Client: The target is a hemerythrin-like domain-containing protein from Eubacteriales.

Target sequence: MNIDNLERQHLDIKGLLKKINSILSIRNMEDSLDELVWDINTLAGKLNIHMKTEDKFLYPELINSSNTNLRNISKEYSEEMGSIHIIFTEFKNQFNTKNKILNDKDKFLIESKKVLKLLENRIEKEDKSLYPKIKSL

Starting minibinder sequence: MDEEFKNEEKSLDNGISKTIVEMLEDENPDKELLQDAYALDQKLSELPAKARAAGKATPESIATHNALRNEFIELVKKREELLAQ

Predicted starting complex, target first:
């Protein structure tokens, strides 16, 4: 199975995650809030495209695989990604403007780091576990 | 100018993203056109980083953005033609 589009989307998403994390670590984060809001909204769009690309082309093939272990893992991964996307969407809606971020900066920093780590861990899990198994088929 | 340019980039980005999502919802999306849409999305994502690094829009970045907008218009036209078949 050819997953080049999915891997390229991972590179784009990882680049955005790195960029956002770097802004979140700056002592004067308030000076970069326009860029931060832009990057979070861009990440949301790319994550949505990525998830729908997987739902369209990846998971239907895996769920119908003759390999029972691969079917079970794929179902678990699909459900987990859906849950992470819900968590990210709720976070984005809460903090999708500069004013919302400034209204509760401490909560924003705590929640953003948690959500970004969930995404990072999930992307790495796909890169190191799921995608190599798919490519060997 | 810089604010207007940012708004135009956001509008184009939103349009491209919406079109990709719509194509993914099609029963049998045209694979070549979907590849073109993915490539266009990637090219646009690279453009805002350069403009932000420079601190303002340049004639080169504006020309590149306008070329990407024209590519998007042609992509939408091709999709409409395919859906009409």
């Amino acid at each position: 199975m050819n997953i080049d589009n999915l891997e390229r989307q991972h590179l784009d998403i990882k680049g955005l995650l790195k960029k956002i994390n770097s802004i979140l670590s700056i002592r004067n984060m308030e000076d970069s809030l326009d860029e931060l809001v832009w990057d979070i909204n861009t990440l949301a769009g790319k994550l949505n495209i990525h998830m729908k690309t997987e739902d369209k082309f990846l998971y239907p093939e895996l769920i119908n695989s003759s390999n029972t272990n691969l079917r079970n893992i794929s179902k678990e991964y699909s459900e987990e990604m859906g849950s992470i996307h819900i968590i990210f969407t709720e976070f984005k809606n809460q903090f999708n403007t500069k004013n919302k971020i400034l209204n509760d900066k401490d909560k924003f920093l705590i929640e953003s780091k948690k959500v970004l780590k969930l995404l990072e861990n999930r992307i790495e899990k796909e890169d190191k576990s799921l995608y190599p198994k798919i490519k060997s088929l | 100018m810089d604010e207007e340019f940012k708004n135009e980039e956001k509008s184009l980005d939103n349009g491209i993203s919406k079109t990709i999502v719509e194509m993914l919802e099609d029963e049998n999306p045209d694979k070549e056109l979907l590849q073109d849409a993915y490539a266009l999305d990637q090219k646009l994502s690279e453009l805002p980083a350069k403009a932000r690094a420079a601190g303002k829009a340049t004639p080169e970045s504006i020309a590149t953005h306008n070329a990407l907008r024209n590519e998007f218009i042609e992509l939408v036209k091709k999709r409409e033609e395919l859906l009409a078949q």

Consultant: Every structure and binding outcome we discuss is a computational prediction, not a measurement.

Client: The first mutant is Ser17Phe, in the binder's first helix, where the serine only grazes target Ile49. How does it fare?

Consultant: It is predicted to bind worse, so the starting sequence remains the working design. Phenylalanine lies against target Gly45, Asn48 and Ile49, but binder Leu24 loses contact with target Thr53. The bulky ring may wedge the helices apart.

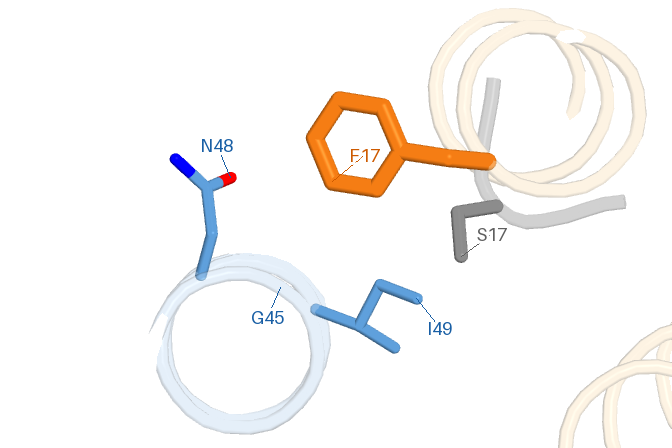
Ser17Phe near target Gly45, Asn48 and Ile49, with the old side chain gray, the new one orange and target residues blue. The close-ups each come from a single predicted structure, whose polar contacts are dashed; the text counts only contacts that most of the models share.

Client: What about Tyr38Phe, in the binder's second helix? The tyrosine rests on target Asn5 and Ile49 and hydrogen-bonds to Thr53.

Consultant: Predicted binding is about the same, and tyrosine stays. Phenylalanine retains only the contact with target Asn5, which suggests that the hydroxyl's hydrogen bond contributes little overall.

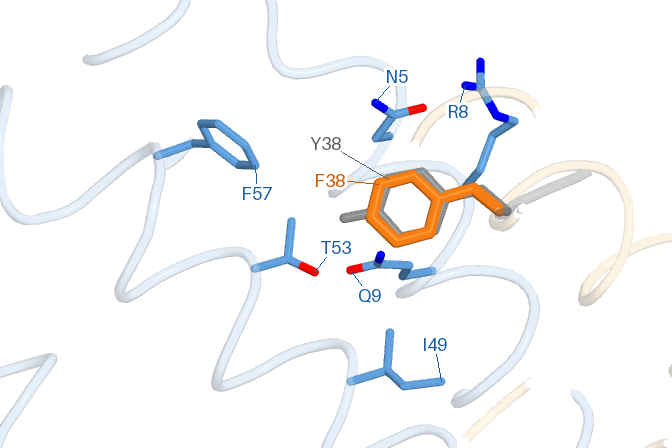
Tyr38Phe with target Asn5, Arg8, Gln9, Ile49, Thr53 and Phe57.

Client: Binder Glu27, in the loop, has a backbone hydrogen bond with target Lys56. What does Glu27Asp do?

Consultant: It leaves predicted binding level and is not adopted. The shorter aspartate hardly reaches target Lys56, but binder Leu24 gains a backbone hydrogen bond with that lysine, perhaps compensating.

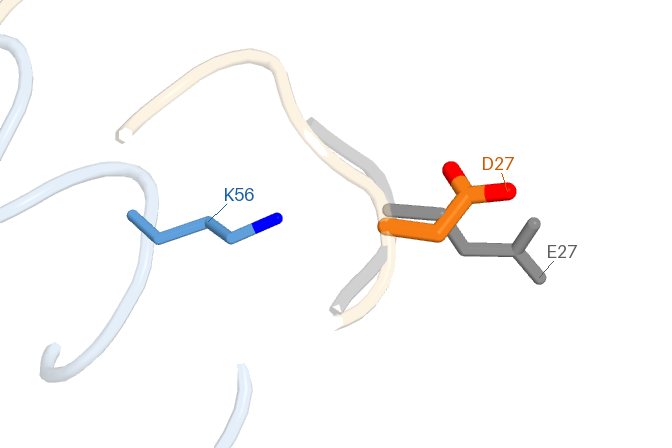
Glu27Asp beside target Lys56.

Client: And Lys10Trp? This first-helix lysine leans on target Trp38.

Consultant: It is a comparable predicted binder, so lysine remains. Tryptophan touches target Trp38 and also Asn41. The hydrocarbon part of lysine may already provide what packing is useful here.

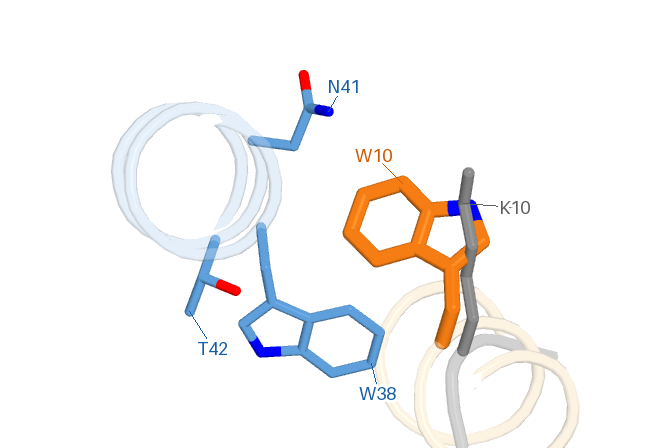
Lys10Trp with target Trp38, Asn41 and Thr42.

Client: In the second helix, binder Leu34 sits against target Phe57. How does Leu34Met compare?

Consultant: This mutant is a poorer predicted binder and is dropped. Methionine finds no lasting contact. Binder Lys10 lets go of target Trp38, and a backbone hydrogen bond with target Lys56 shifts from binder Glu27 to Leu24. Branched leucine probably fits the aromatic ring better than a flexible chain does.

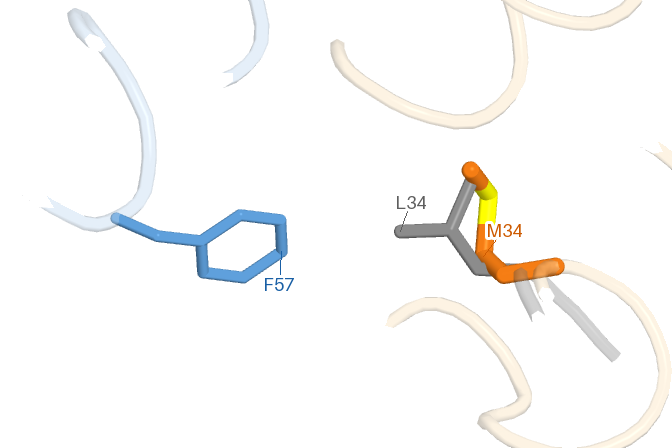
Leu34Met beside target Phe57.

Client: What happens with Gln42Tyr, where the second-helix glutamine touches target Arg8?

Consultant: Predicted binding hardly moves, so glutamine stays. Tyrosine meets target Asp12 instead. Binder Leu24 and Asp41 gain backbone hydrogen bonds with target Lys56 and Lys46 respectively, but Asp41 also nears the negative charge of target Asp12. Gains and costs may cancel.

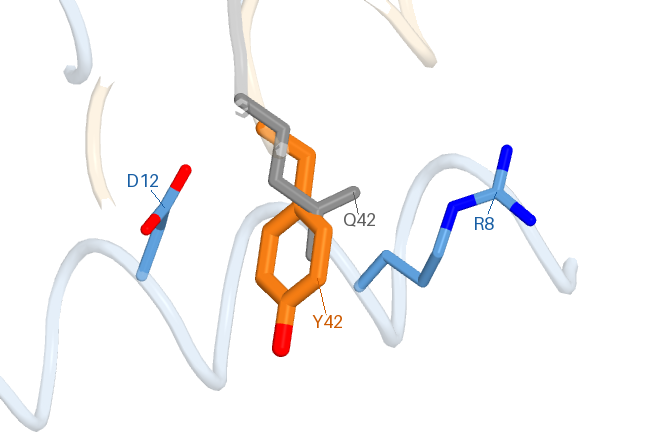
Gln42Tyr with target Arg8 and Asp12.

Client: Binder Val21, in the first helix, presses against target Lys52. What about Val21Gln?

Consultant: It is predicted to bind worse, and valine is retained. Glutamine still touches target Lys52 and hydrogen-bonds to it and to Asn48. Binder Glu25 gains a salt bridge with that lysine, and binder Leu24 a backbone hydrogen bond with target Lys56. These gains don't explain the result, though stripping water from polar groups may cost more than the bonds repay.

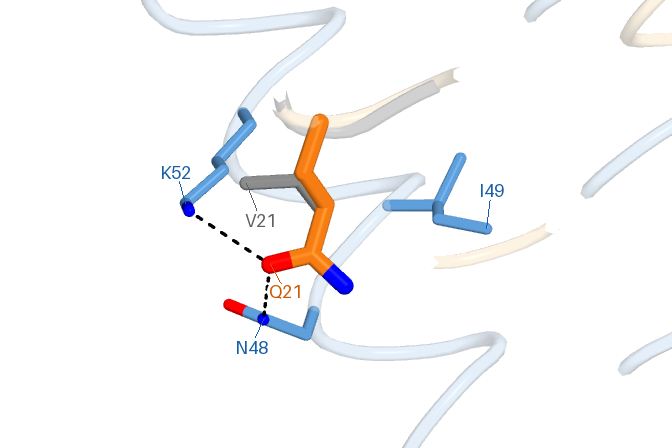
Val21Gln with target Asn48, Ile49 and Lys52.

Client: Back at the binder serine that skims target Ile49, how does Ser17Leu do?

Consultant: It makes a poorer predicted binder, so serine stays. Leucine contacts target Gly45 and Ile49. Binder Asp41 approaches the like-charged target Asp12, and binder Leu24 replaces Glu27 in backbone bonding with target Lys56. As with phenylalanine, the space seems too tight for a large side chain.

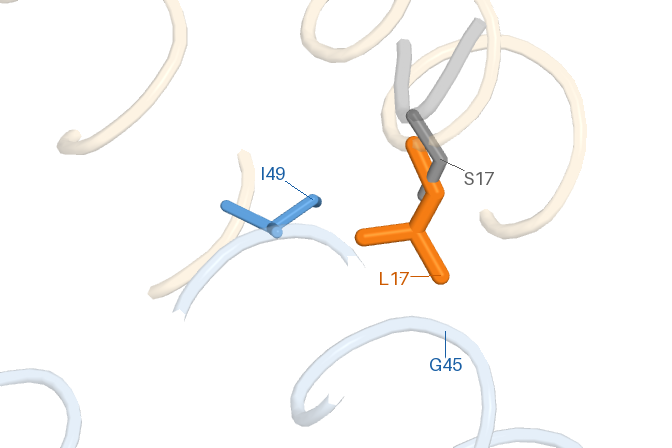
Ser17Leu with target Gly45 and Ile49.

Client: Binder Leu24, late in the first helix, nestles among target Lys52, Thr53, Lys56 and Phe57. What does Leu24Tyr give?

Consultant: That mutant is predicted to bind far worse and is discarded. It has no reliable modelled position on the target, so there are no new contacts to read. Tyrosine is plausibly too large, and too polar at its tip, for this niche.

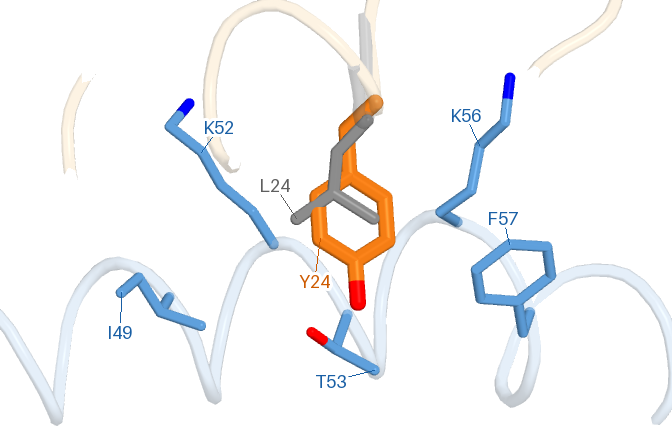
Leu24Tyr laid onto the working design's pose, with target Ile49, Lys52, Thr53, Lys56 and Phe57.

Client: And Arg52Gln? This second-helix arginine lies against target Glu35 and forms a salt bridge with it, but is also near the positive target Lys19.

Consultant: Predicted binding is essentially unchanged, and arginine remains. Glutamine only brushes target Glu35. Losing the attraction may be offset by relieving the repulsion.

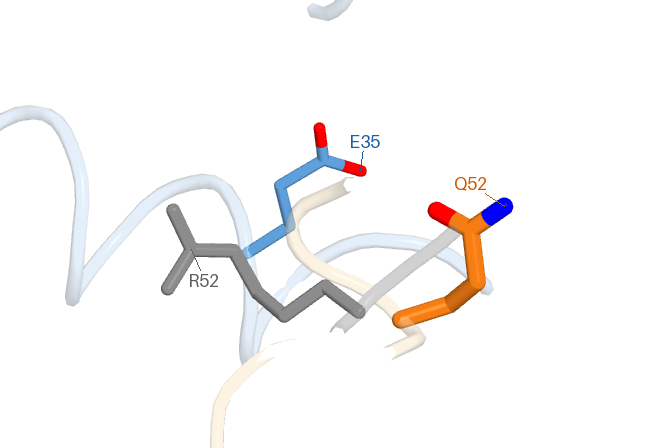
Arg52Gln beside target Glu35, with the old binder laid onto the new pose.

Client: Binder Ile20, in the first helix, rests on target Ile49. How does Ile20Gln fare?

Consultant: It is a much poorer predicted binder, so isoleucine stays. No trustworthy bound arrangement emerges. The paired isoleucines probably form a water-excluding contact that a polar amide cannot replace.

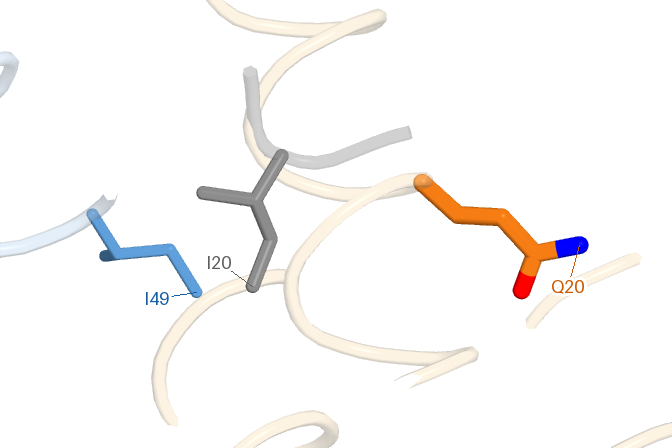
Ile20Gln superimposed on the working design's pose, beside target Ile49.

Client: What about Pro48Ile? The proline sits in the binder's second helix and scarcely reaches target Trp38.

Consultant: This mutant is predicted to bind better and becomes the working design. Isoleucine settles against target Trp38, and binder Leu24 gains a backbone hydrogen bond with target Lys56. The nonpolar side chain likely suits the broad indole ring. Removing proline, which cannot donate a backbone hydrogen bond, may also steady the helix.

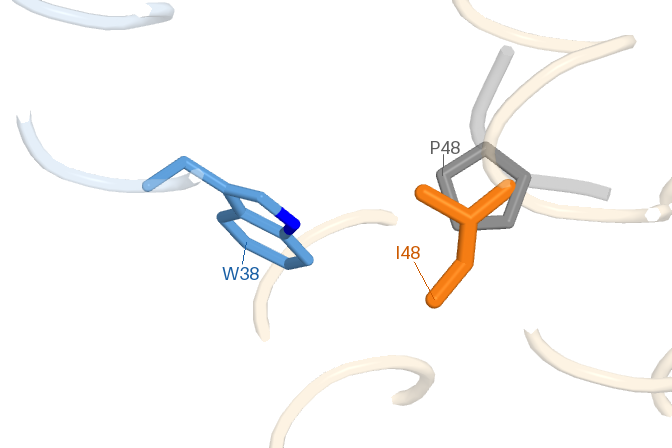
Pro48Ile beside target Trp38.

Client: With Ile48 in the binder, what does Ile20Ser do at the contact with target Ile49?

Consultant: It is predicted to bind far worse and is set aside. The binder cannot be placed with confidence. Serine and glutamine differ in size but are both polar, which points to lost hydrophobic packing as the shared cause.

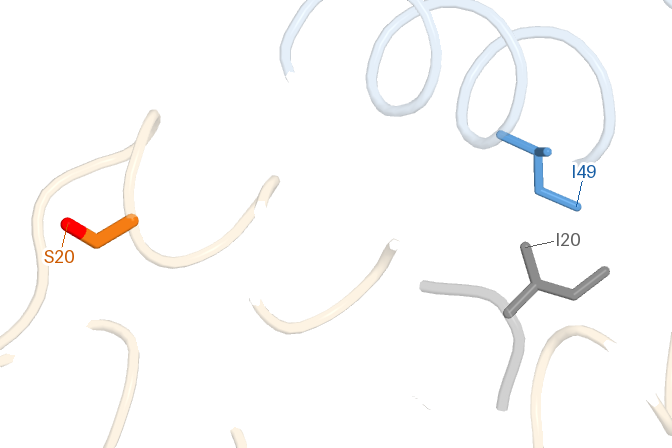
Ile20Ser laid onto the working design's pose, beside target Ile49.

Client: Binder Asp13, in the first helix, has no consistent contact with the target. How does Asp13Gln compare?

Consultant: It is a better predicted binder, so the working design now carries Gln13 alongside Ile48. Glutamine hydrogen-bonds to target Trp38 and Thr42 and lies against the threonine. Binder Lys6 and Glu9 also reach target Trp38, and binder Glu25 forms a salt bridge with target Lys52, while binder Leu24 loses its backbone bond with target Lys56. The longer, neutral amide probably helps because it can span the gap and both donate and accept hydrogen bonds.

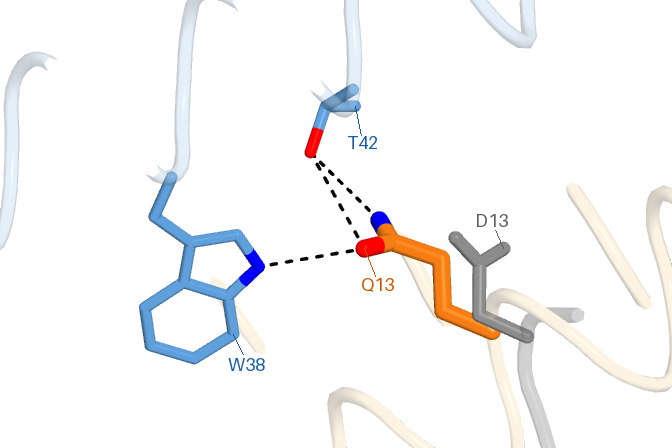
Asp13Gln with target Trp38 and Thr42.

Client: What about Leu24Gln, at the leucine cradled by target Lys52, Thr53, Lys56 and Phe57?

Consultant: The result is a far poorer predicted binder, and leucine stays. Glutamine touches target Ile49 and hydrogen-bonds to its backbone and to Thr53, but gives up leucine's packing. Binder Pro29 reaches target Phe57, binder Glu27 loses its backbone bond with target Lys56, and binder Arg52 leaves target Lys19. Hydrogen bonds apparently cannot substitute for a snug nonpolar fit here.

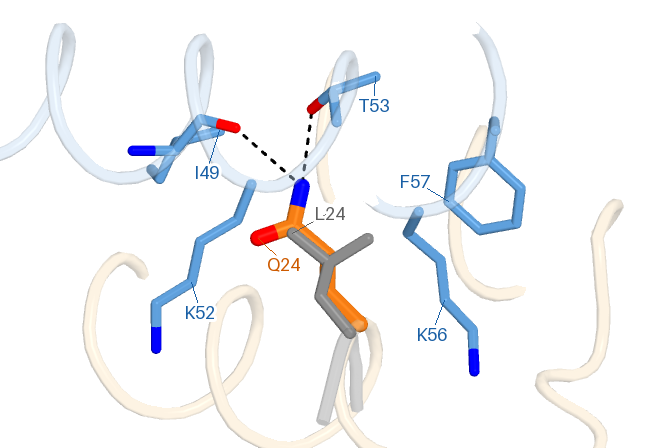
Leu24Gln with target Ile49, Lys52, Thr53, Lys56 and Phe57.

Client: In the second helix, binder Gln35 hydrogen-bonds to target Asn5. What follows from Gln35Gly?

Consultant: Predicted binding is similar, and the change is not kept. Glycine makes no stable contact, and binder Glu25 loses its salt bridge with target Lys52. Meanwhile binder Lys31 meets target Phe57, and binder Leu24 regains its backbone bond with target Lys56. The glutamine's hydrogen bond seems dispensable.

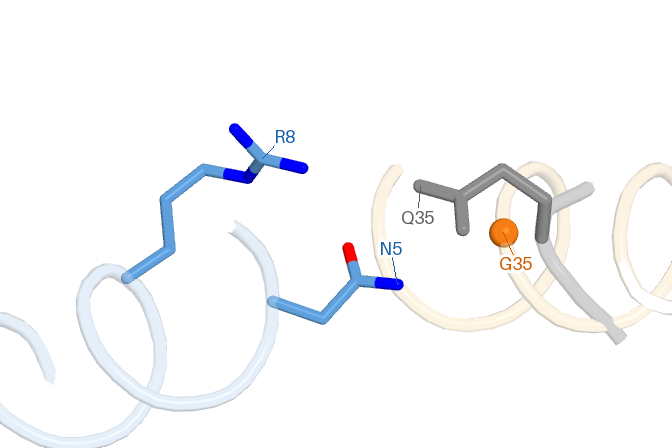
Gln35Gly with target Asn5 and Arg8.

Client: And Asp26Ile? This loop aspartate in the binder has a backbone hydrogen bond with target Lys56.

Consultant: It is predicted to bind about as well, so aspartate remains. Isoleucine preserves the bond, presumably because a main-chain interaction depends little on the side chain.

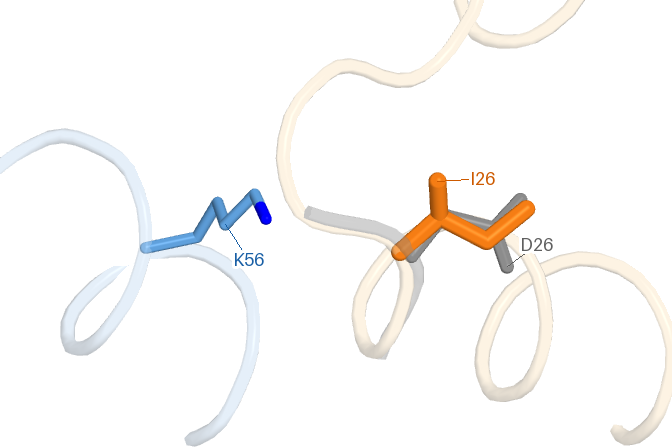
Asp26Ile beside target Lys56.

Client: How does Leu24Asp do, replacing the leucine that touches target Lys52, Thr53, Lys56 and Phe57?

Consultant: It is predicted to bind much worse and is not adopted. No dependable pose is found. Despite the nearby target lysines, aspartate probably pays heavily for burying its charge. Together with tyrosine and glutamine, it suggests that this site offers the lysines' hydrocarbon stems more than their charged tips.

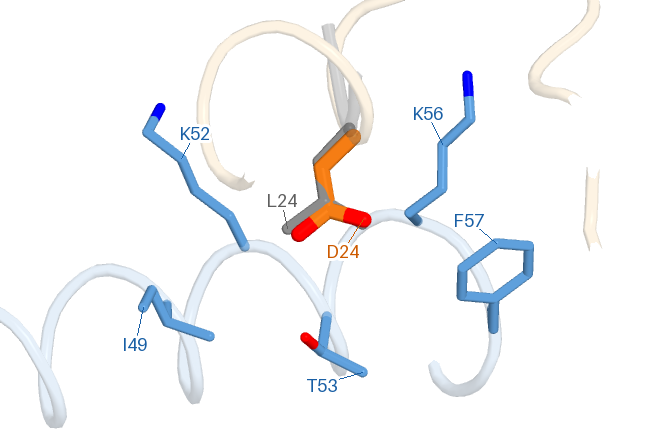
Leu24Asp superimposed on the working design's pose, with target Ile49, Lys52, Thr53, Lys56 and Phe57.

Client: Which design comes out best overall?

Consultant: The one carrying Pro48Ile and Asp13Gln. It is predicted to bind far better than the starting design, with a confidently modelled interface.

Final sequence: MDEEFKNEEKSLQNGISKTIVEMLEDENPDKELLQDAYALDQKLSELIAKARAAGKATPESIATHNALRNEFIELVKKREELLAQ

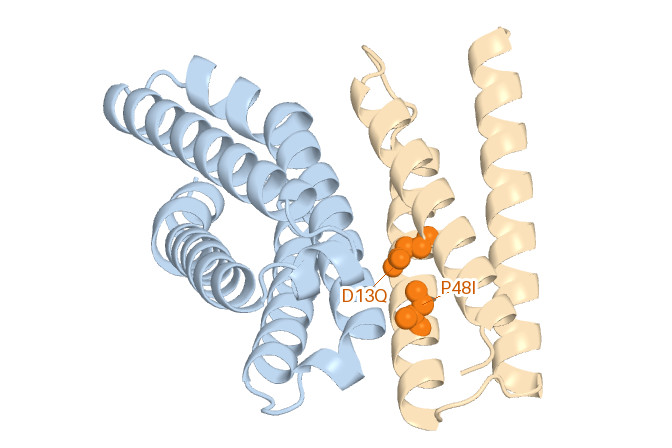
The whole final complex, with the target pale blue, the binder pale orange and the changed side chains, Gln13 and Ile48, as orange spheres.

Client: What does this target want from a binder?

Consultant: The predictions favor two patches. One is aliphatic, with binder Ile20 on target Ile49 and binder Leu24 among target Lys52, Thr53, Lys56 and Phe57. These are the most sensitive positions sampled, supported by the branched side chains of binder Val21 and Leu34. The other surrounds target Trp38, where the binder benefits from nonpolar isoleucine at 48 and from glutamine at 13, whose amide also reaches target Thr42. Binder positions 10, 26, 27, 35, 38, 42 and 52 each tolerate the one change tried.

The predictions argue against polar replacements at binder positions 20, 21 and 24, tyrosine at 24, bulk at 17, methionine at 34 and proline at 48. In the aliphatic patch, they favor a close nonpolar fit over additional hydrogen bonds.